The binder covers a surface of ORF26, from Nitrosopumilaceae spindle-shaped virus, where nonpolar side chains from strands, a helix and a loop meet, with charged residues around them.

Target sequence: MAGMKKIFLDENIRNAKLVRKLRKLGYKLVFTPQGVSDYDLEDWLVTRDDIVMVTKDIEFDLKFVENKSFLIDHSEPVNGCVILIDAFMSQFKK

Starting minibinder sequence: GPVDKKKVKDVVKNMSLKQLRKFILLLMDVQLMEDEKNAEIVLQIIQVVIEVKDEREARGEKEGEEEGYKQYSEKELAEMAAKLAKELIAAQ

Backbone model:
């Protein structure tokens, strides 16, 4: 899975510390624009091999093919989120 | 500073609702190709295009409505998205 270095980050969980730490690990971040339908986002995401959607919305996460999204917990501190996201993304690196 | 909304609206004025939807997704591809600061500018462009789409829908326009709009190909829309982003990034 060479090239899996991009994270599609839900604007609702955008946090300056989270963003900075993920970028320091080498991830490129893309943010969800408001008002794009779930159908269009799903279609856009499934055609790309190098992007994982990070979301806090369990209903949104359930709509995607496994390994295309990662659900984070609202209560998890930023450093914990970074560790969990990095571990998830690392399973795709070779 | 905020992107020039009038420039964005002028570029998309002849696009149907269906083409606006595709244009938004093509701008998301452009966002992927840019660094952090430029990606923020592209996100602002996307938000203006969504505003145009929402205003037309509020006036009663339906997605299947093609009358009076140009028939841009996907390649043309992609080129327009890249050009618009480049121009507005350069204007920053």
């Amino acid at each position: 899975m060479a090239g899996m270095k991009k994270i599609f980050l839900d604007e609702n969980i955008r946090n300056a510390k989270l963003v900075r730490k993920l970028r320091k690990l080498g991830y490129k971040l893309v943010f969800t624009p408001q008002g794009v339908s779930d159908y269009d986002l799903e279609d856009w995401l499934v055609t790309r091999d190098d992007i994982v959607m990070v979301t806090k919305d369990i209903e949104f996460d359930l709509k995607f093919v496994e390994n295309k999204s990662f659900l984070i917990d609202h209560s998890e501190p930023v450093n914990g989120c970074v560790i969990l996201i990095d571990a998830f993304m690392s399973q795709f690196k070779k | 500073g905020p992107v020039d909304k009038k420039k964005v609206k002028d570029v998309v004025k002849n696009m149907s609702l269906k083409q606006l939807r595709k244009f938004i997704l093509l701008l998301m591809d452009v966002q992927l190709m840019e660094d952090e600061k430029n990606a923020e500018i592209v996100l602002q462009i996307i938000q203006v295009v969504i505003e145009v789409k929402d205003e037309r829908e509020a006036r009663g326009e339906k997605e299947g409505e093609e009358e009076g709009y140009k028939q841009y190909s996907e390649k043309e829309l992609a080129e327009m998205a890249a050009k618009l982003a480049k121009e507005l990034i350069a204007a920053q």

The binder's second helix lies against target F8, V30, L41, W44 and I51 and forms salt bridges with target D40 and R48. Its third helix covers target F31 and P33 and pairs with target R14 and R23. Every complex described here is a computer model, and every outcome is a prediction rather than a measurement. Swaps are always in the binder, and each design is built on and compared with the best design so far.

## Design 1: L43Q

What does L43Q, in the third helix, do? Predicted affinity holds steady. Leucine rests against target F31 and P33, whereas the polar glutamine keeps only F31. Binder I24 now reaches target P33 and V36, which may make up the difference. The swap is not kept.

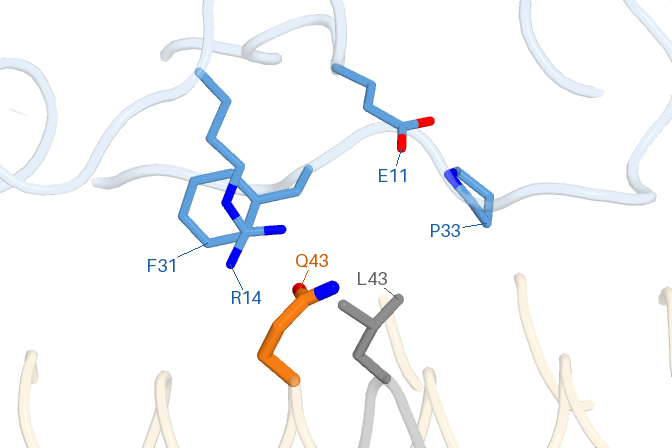
L43Q near target R14, F31 and P33, with the old side chain gray, the new one orange and target residues blue. Here and below, any dashes link polar atoms that lie close in one sampled model; a bond that most other predictions lack is treated as absent in the text.

## Design 2: E36R + I46V

How does E36R + I46V, both in the third helix, fare? It performs about the same in silico. Arginine replaces a salt bridge to target R23 with a close approach of like charges, while the smaller valine still touches target P33. Binder M28 and Q31 also lose packing on target F8 and V30. The contacts do not explain why this costs so little. Neither swap is kept.

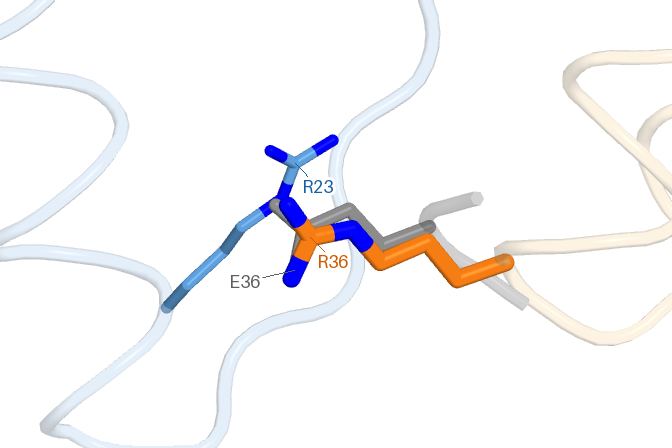
E36R beside target R23.

## Design 3: Q31R

What follows from Q31R, in the second helix? Predicted affinity falls. Glutamine lies against target V30 and hydrogen-bonds to the backbone of target F31. The arginine variant cannot be placed reliably, so its contacts are unknown, but a longer, charged side chain may be a poor fit for that backbone site. Glutamine stays.

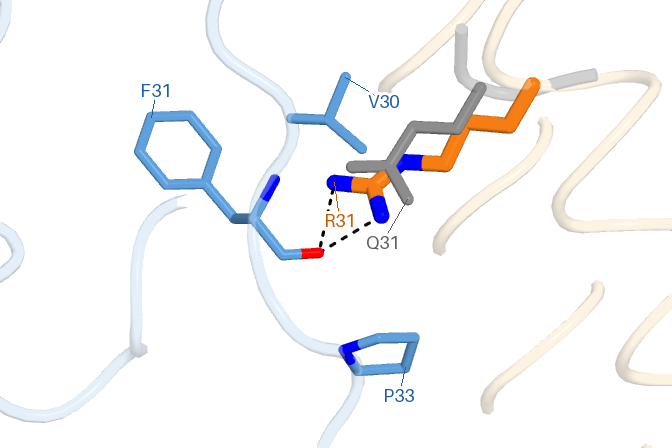
Q31R near target V30, F31 and P33.

## Design 4: E36Y

How does E36Y compare? It is a comparable predicted binder. Tyrosine gives up the salt bridge to target R23, but hydrogen-bonds to that residue and lies against both it and target F31. Ring packing plausibly stands in for charge attraction. Glutamate is retained.

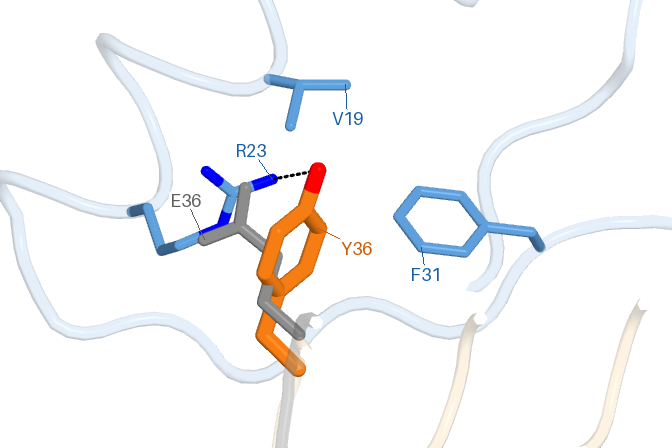
E36Y with target V19, R23 and F31.

## Design 5: R21E

What does the charge reversal R21E, in the second helix, bring? Predicted affinity is essentially unchanged. Arginine forms a salt bridge with target D40, and glutamate puts a negative charge beside that aspartate instead. The pairing seems to contribute little, perhaps because water screens it. The swap is set aside.

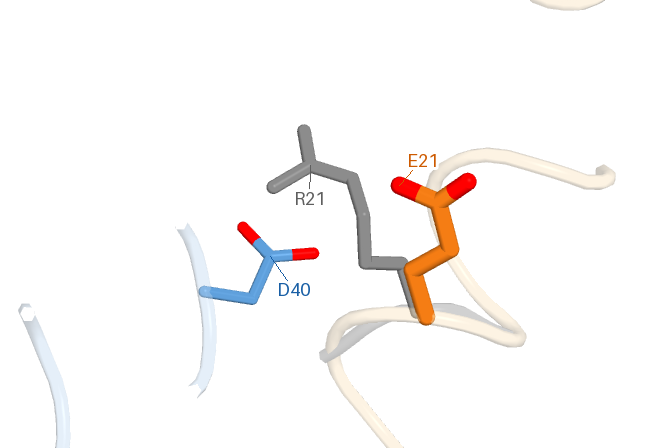
R21E beside target D40.

## Design 6: L25H

How does L25H, in the second helix, perform? It ties in silico. Leucine sits against target D40 and W44. Histidine touches target D43 and W44 and hydrogen-bonds to the backbone of target D40. Binder R21 also pairs with target D43, and binder Q47 engages target Q34. These extra polar contacts may only repay the cost of shedding water. Leucine stays.

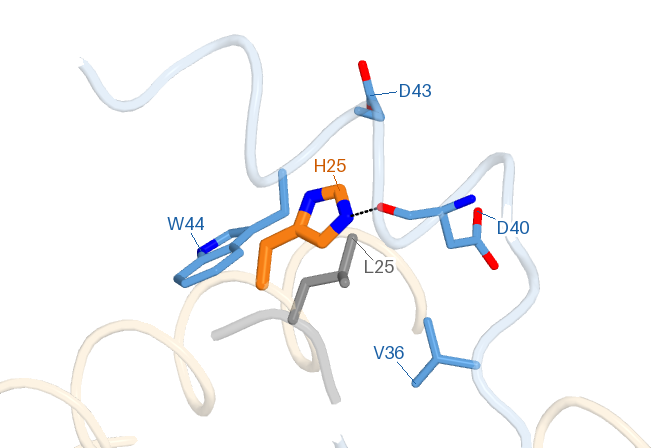
L25H with target D40, D43 and W44.

## Design 7: R21N + D29E

What happens with R21N + D29E, both in the second helix? The design is a poorer predicted binder, with no dependable modelled pose. Asparagine cannot keep the salt bridge to target D40, and glutamate lengthens a side chain that hydrogen-bonds to target W44 and pairs with target R48. Since R21E is tolerated, D29E is the likelier cause, though it is not isolated. Both are dropped.

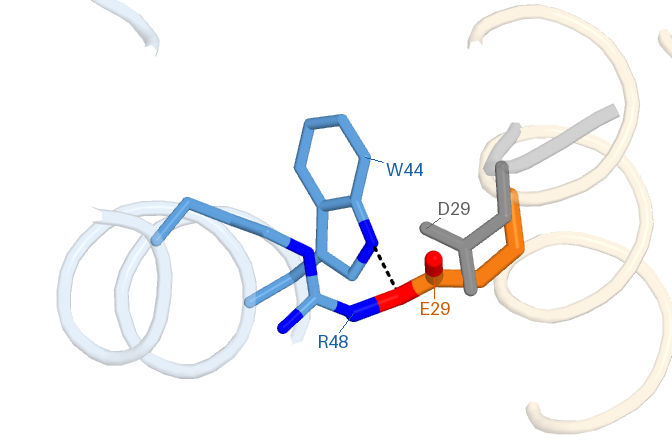
D29E near target W44 and R48.

## Design 8: M28Q + L32F

How does M28Q + L32F, in the second helix, fare? Predicted affinity falls steeply, and the binder's placement becomes uncertain. Methionine had packed against target F8, L41 and W44, and leucine against target V30, W44 and I51. A polar amide could be costly in this oily patch, or the larger ring could crowd it, and this design cannot say which. The pair is discarded.

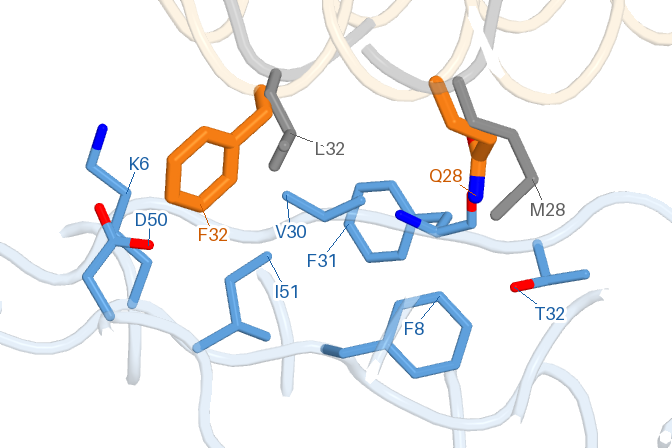
M28Q and L32F near target F8, V30 and I51.

## Design 9: R21Y + L25V

What comes of R21Y + L25V, one helical turn apart? The design underperforms in silico and yields no trustworthy pose. Tyrosine removes the charge facing target D40, while valine shortens the side chain against target W44 and is less suited to a helix. Both positions accept other single swaps, so the cause is unclear. Neither is kept.

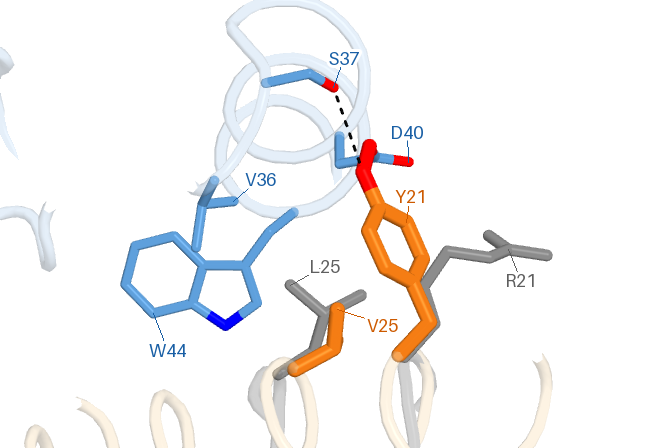
R21Y and L25V near target V36, D40 and W44.

## Design 10: L25N + E36D

What is the effect of L25N + E36D? Predicted affinity stays level. Asparagine only grazes target D40 and W44. Aspartate keeps the salt bridge to target R23 and adds one to target K28, and binder I50 reaches target V36. The gains may offset the loss, or neither position may matter much. The starting design remains the best so far.

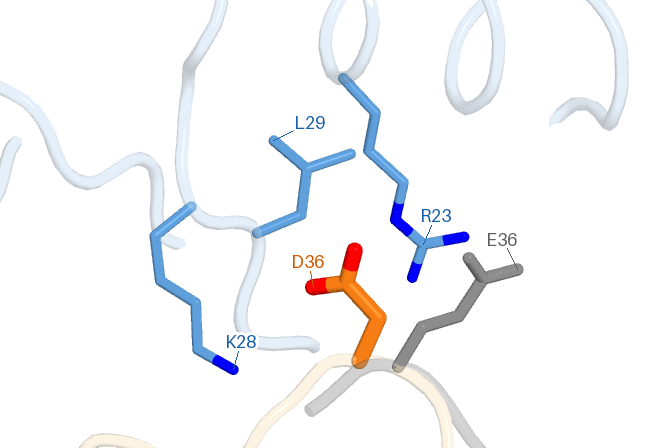
E36D with target R23, K28 and L29.

## Design 11: M28F

How does M28F compare? It is neither a better nor a poorer predicted binder. Phenylalanine keeps methionine's contacts with target F8, L41 and W44 and extends to target T32, P33 and V36, while binder R21 loses its packing on target D40. The site evidently has room for a nonpolar ring, without rewarding it. Methionine stays.

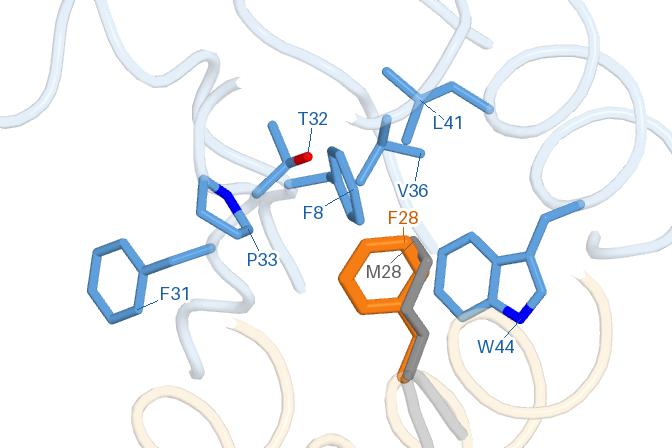
M28F among target F8, P33, V36, L41 and W44.

## Design 12: E34M + E40K

What does E34M + E40K, in the connecting loop and third helix, do? Predicted affinity rises. Binder position 34 keeps its backbone hydrogen bond to target K28. Lysine loses the salt bridge to target R14 and finds no lasting partner, while binder Q47 gains a hydrogen bond to the backbone of target Q34. The swapped side chains' contacts do not explain the improvement. Both swaps are carried forward.

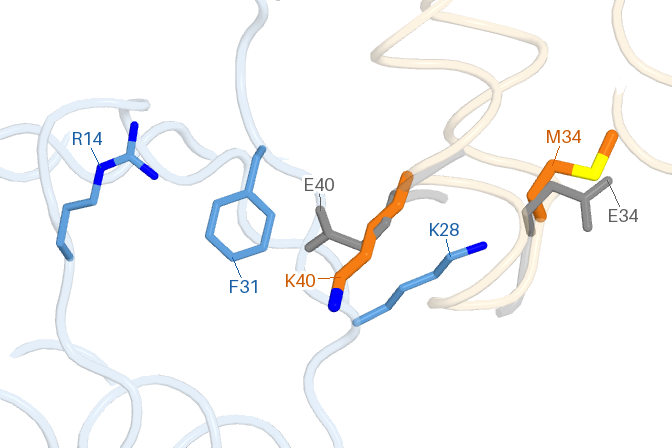
E34M and E40K near target R14, K28 and F31.

## Design 13: K40E + K53R

How does K40E + K53R, in the third helix, perform? It outperforms the best design so far in silico. Neither lysine holds a steady contact with the target. Glutamate restores the salt bridge to target R14, and arginine, with its broad hydrogen-donating tip, bonds to the backbone of target G35. Either or both could account for the gain. Both are kept, alongside M34.

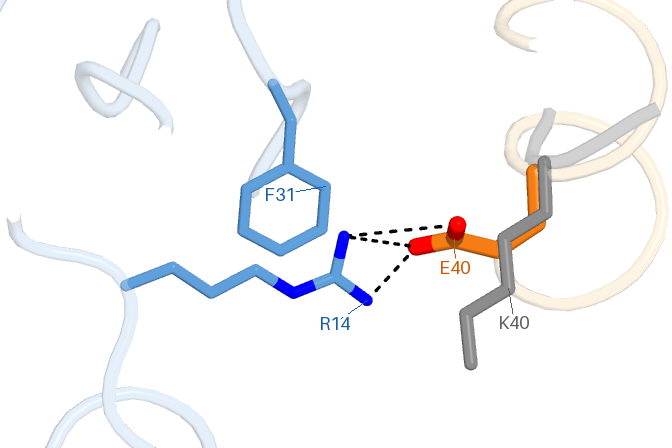
K40E with target R14 and F31.

## Design 14: D29E + E40D

What results from D29E + E40D, which leaves the charges as they are? Predicted affinity falls. The new aspartate still pairs with target R14. The longer glutamate at binder position 29 merely touches target W44, losing both the hydrogen bond to it and the salt bridge to target R48. Together with design 7, this suggests that length matters at position 29, though D29E is never tested alone. Neither swap is kept.

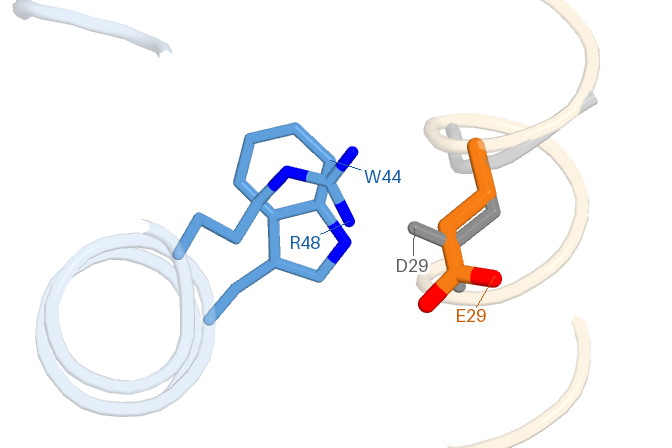
D29E beside target W44 and R48.

## Design 15: D29W + L32Y

How does D29W + L32Y fare? It is a far poorer predicted binder. Tryptophan leans on target R48 but cannot form aspartate's salt bridge, and the hydrogen bond to target W44 goes too. Tyrosine lacks leucine's contact with target V30, lying instead against target K6, W44, R48, D50 and I51 and hydrogen-bonding to K6 and D50. The lost charge pair, or a hydroxyl drawing the ring toward polar neighbors, may be responsible. Both swaps are discarded.

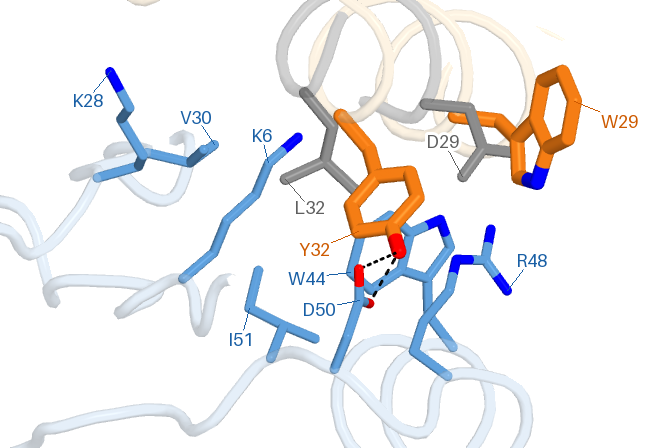
D29W and L32Y with target K6, V30, W44, R48 and D50.

## Design 16: L32F

What does L32F do on its own? Predicted affinity rises. Phenylalanine keeps leucine's packing on target V30 and W44 and also reaches target K6, I7, F8 and I51. Fuller nonpolar packing apparently outweighs the loss of its backbone hydrogen bond to target K28 and of binder D29's hydrogen bond to target W44. This points to M28Q as the problem in design 8, although the surrounding sequence differs. L32F is carried forward.

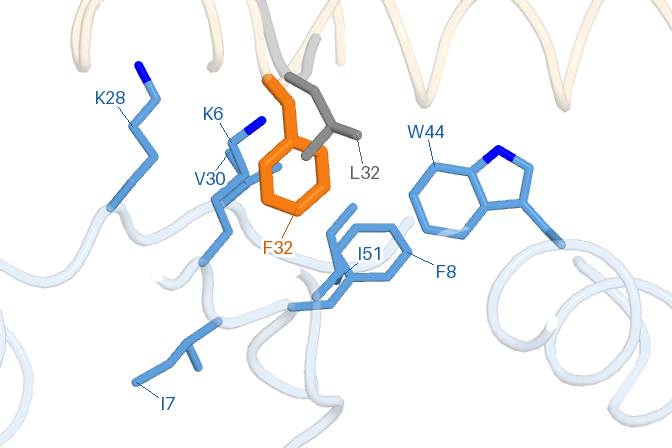
L32F among target K6, I7, F8, V30, W44 and I51.

## Design 17: Q31E + E36R

How does Q31E + E36R compare? It underperforms by a wide margin in silico. Glutamate still touches target V30 but loses the hydrogen bond to the backbone of target F31, possibly because it lacks glutamine's donor group. Arginine again faces the like charge of target R23, and binder F32 loses contact with target I7. As E36R is tolerated in design 2, Q31E is the stronger suspect. Neither is kept.

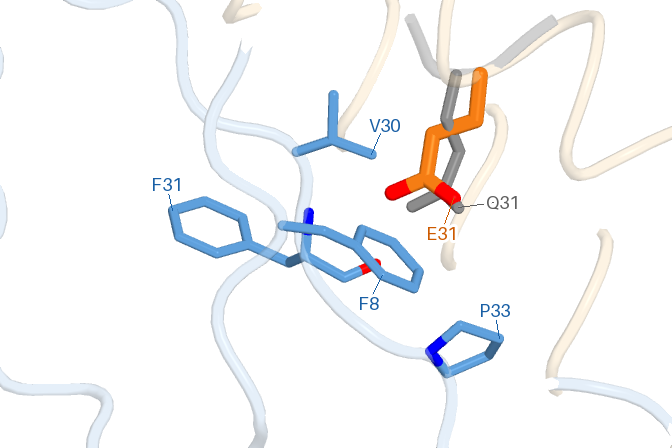
Q31E near target F8, V30, F31 and P33.

## Design 18: M28W + D29P

What follows from M28W + D29P? Predicted affinity falls sharply, and no reliable pose emerges. Tryptophan may be too bulky for methionine's place against target F8, P33 and W44. Proline removes the charge that pairs with target R48 and tends to disrupt helices. Their effects cannot be separated, and both are dropped.

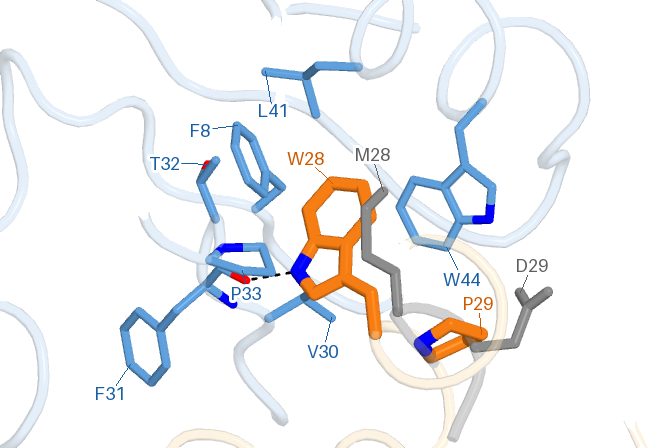
M28W and D29P near target F8, P33, W44 and R48.

## What this target wants

The best design overall is design 16, which differs from the start by L32F + E34M + K53R. It is a far better predicted binder than the starting design, with a confidently modelled interface.

Final sequence: GPVDKKKVKDVVKNMSLKQLRKFILLLMDVQFMMDEKNAEIVLQIIQVVIEVRDEREARGEKEGEEEGYKQYSEKELAEMAAKLAKELIAAQ

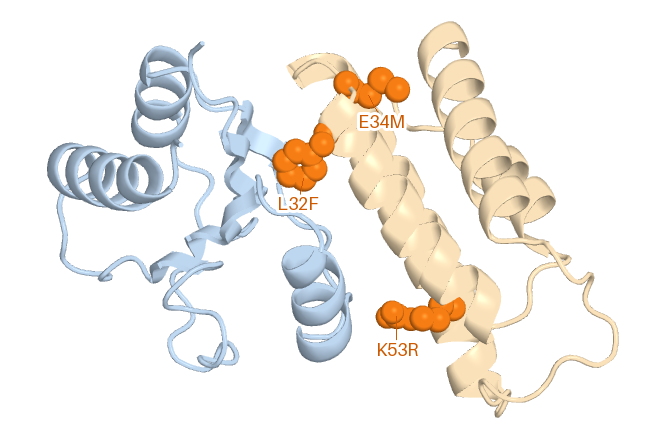
The final complex, with the target pale blue, the binder pale orange and the side chains changed from the start as orange spheres.

The predictions favor a nonpolar center on the binder's second helix: phenylalanine at position 32, against target F8, V30, W44 and I51, and methionine or phenylalanine at 28. Beside these, they favor glutamine at 31 for the backbone of target F31 and a short aspartate at 29 for target R48.

Methionine at binder position 34 and arginine at 53, which reaches the backbone of target G35, each arrive in an improving pair, so their separate worth is unknown. Glutamate at 40 pairs with target R14, although one improved design does without it. Binder positions 21, 25, 36, 43 and 46 each accept at least one substitution, and the salt bridges to target D40 and R23 appear dispensable in the starting design.

The predictions disfavor a charged side chain at binder position 31. On the evidence of paired swaps only, they also disfavor replacing aspartate at 29, glutamine or tryptophan at 28, tyrosine at 32, and R21Y combined with L25V. Added contacts alone do not reliably raise predicted affinity, and the clearest single gain comes from filling the nonpolar site between the target's strands and W44.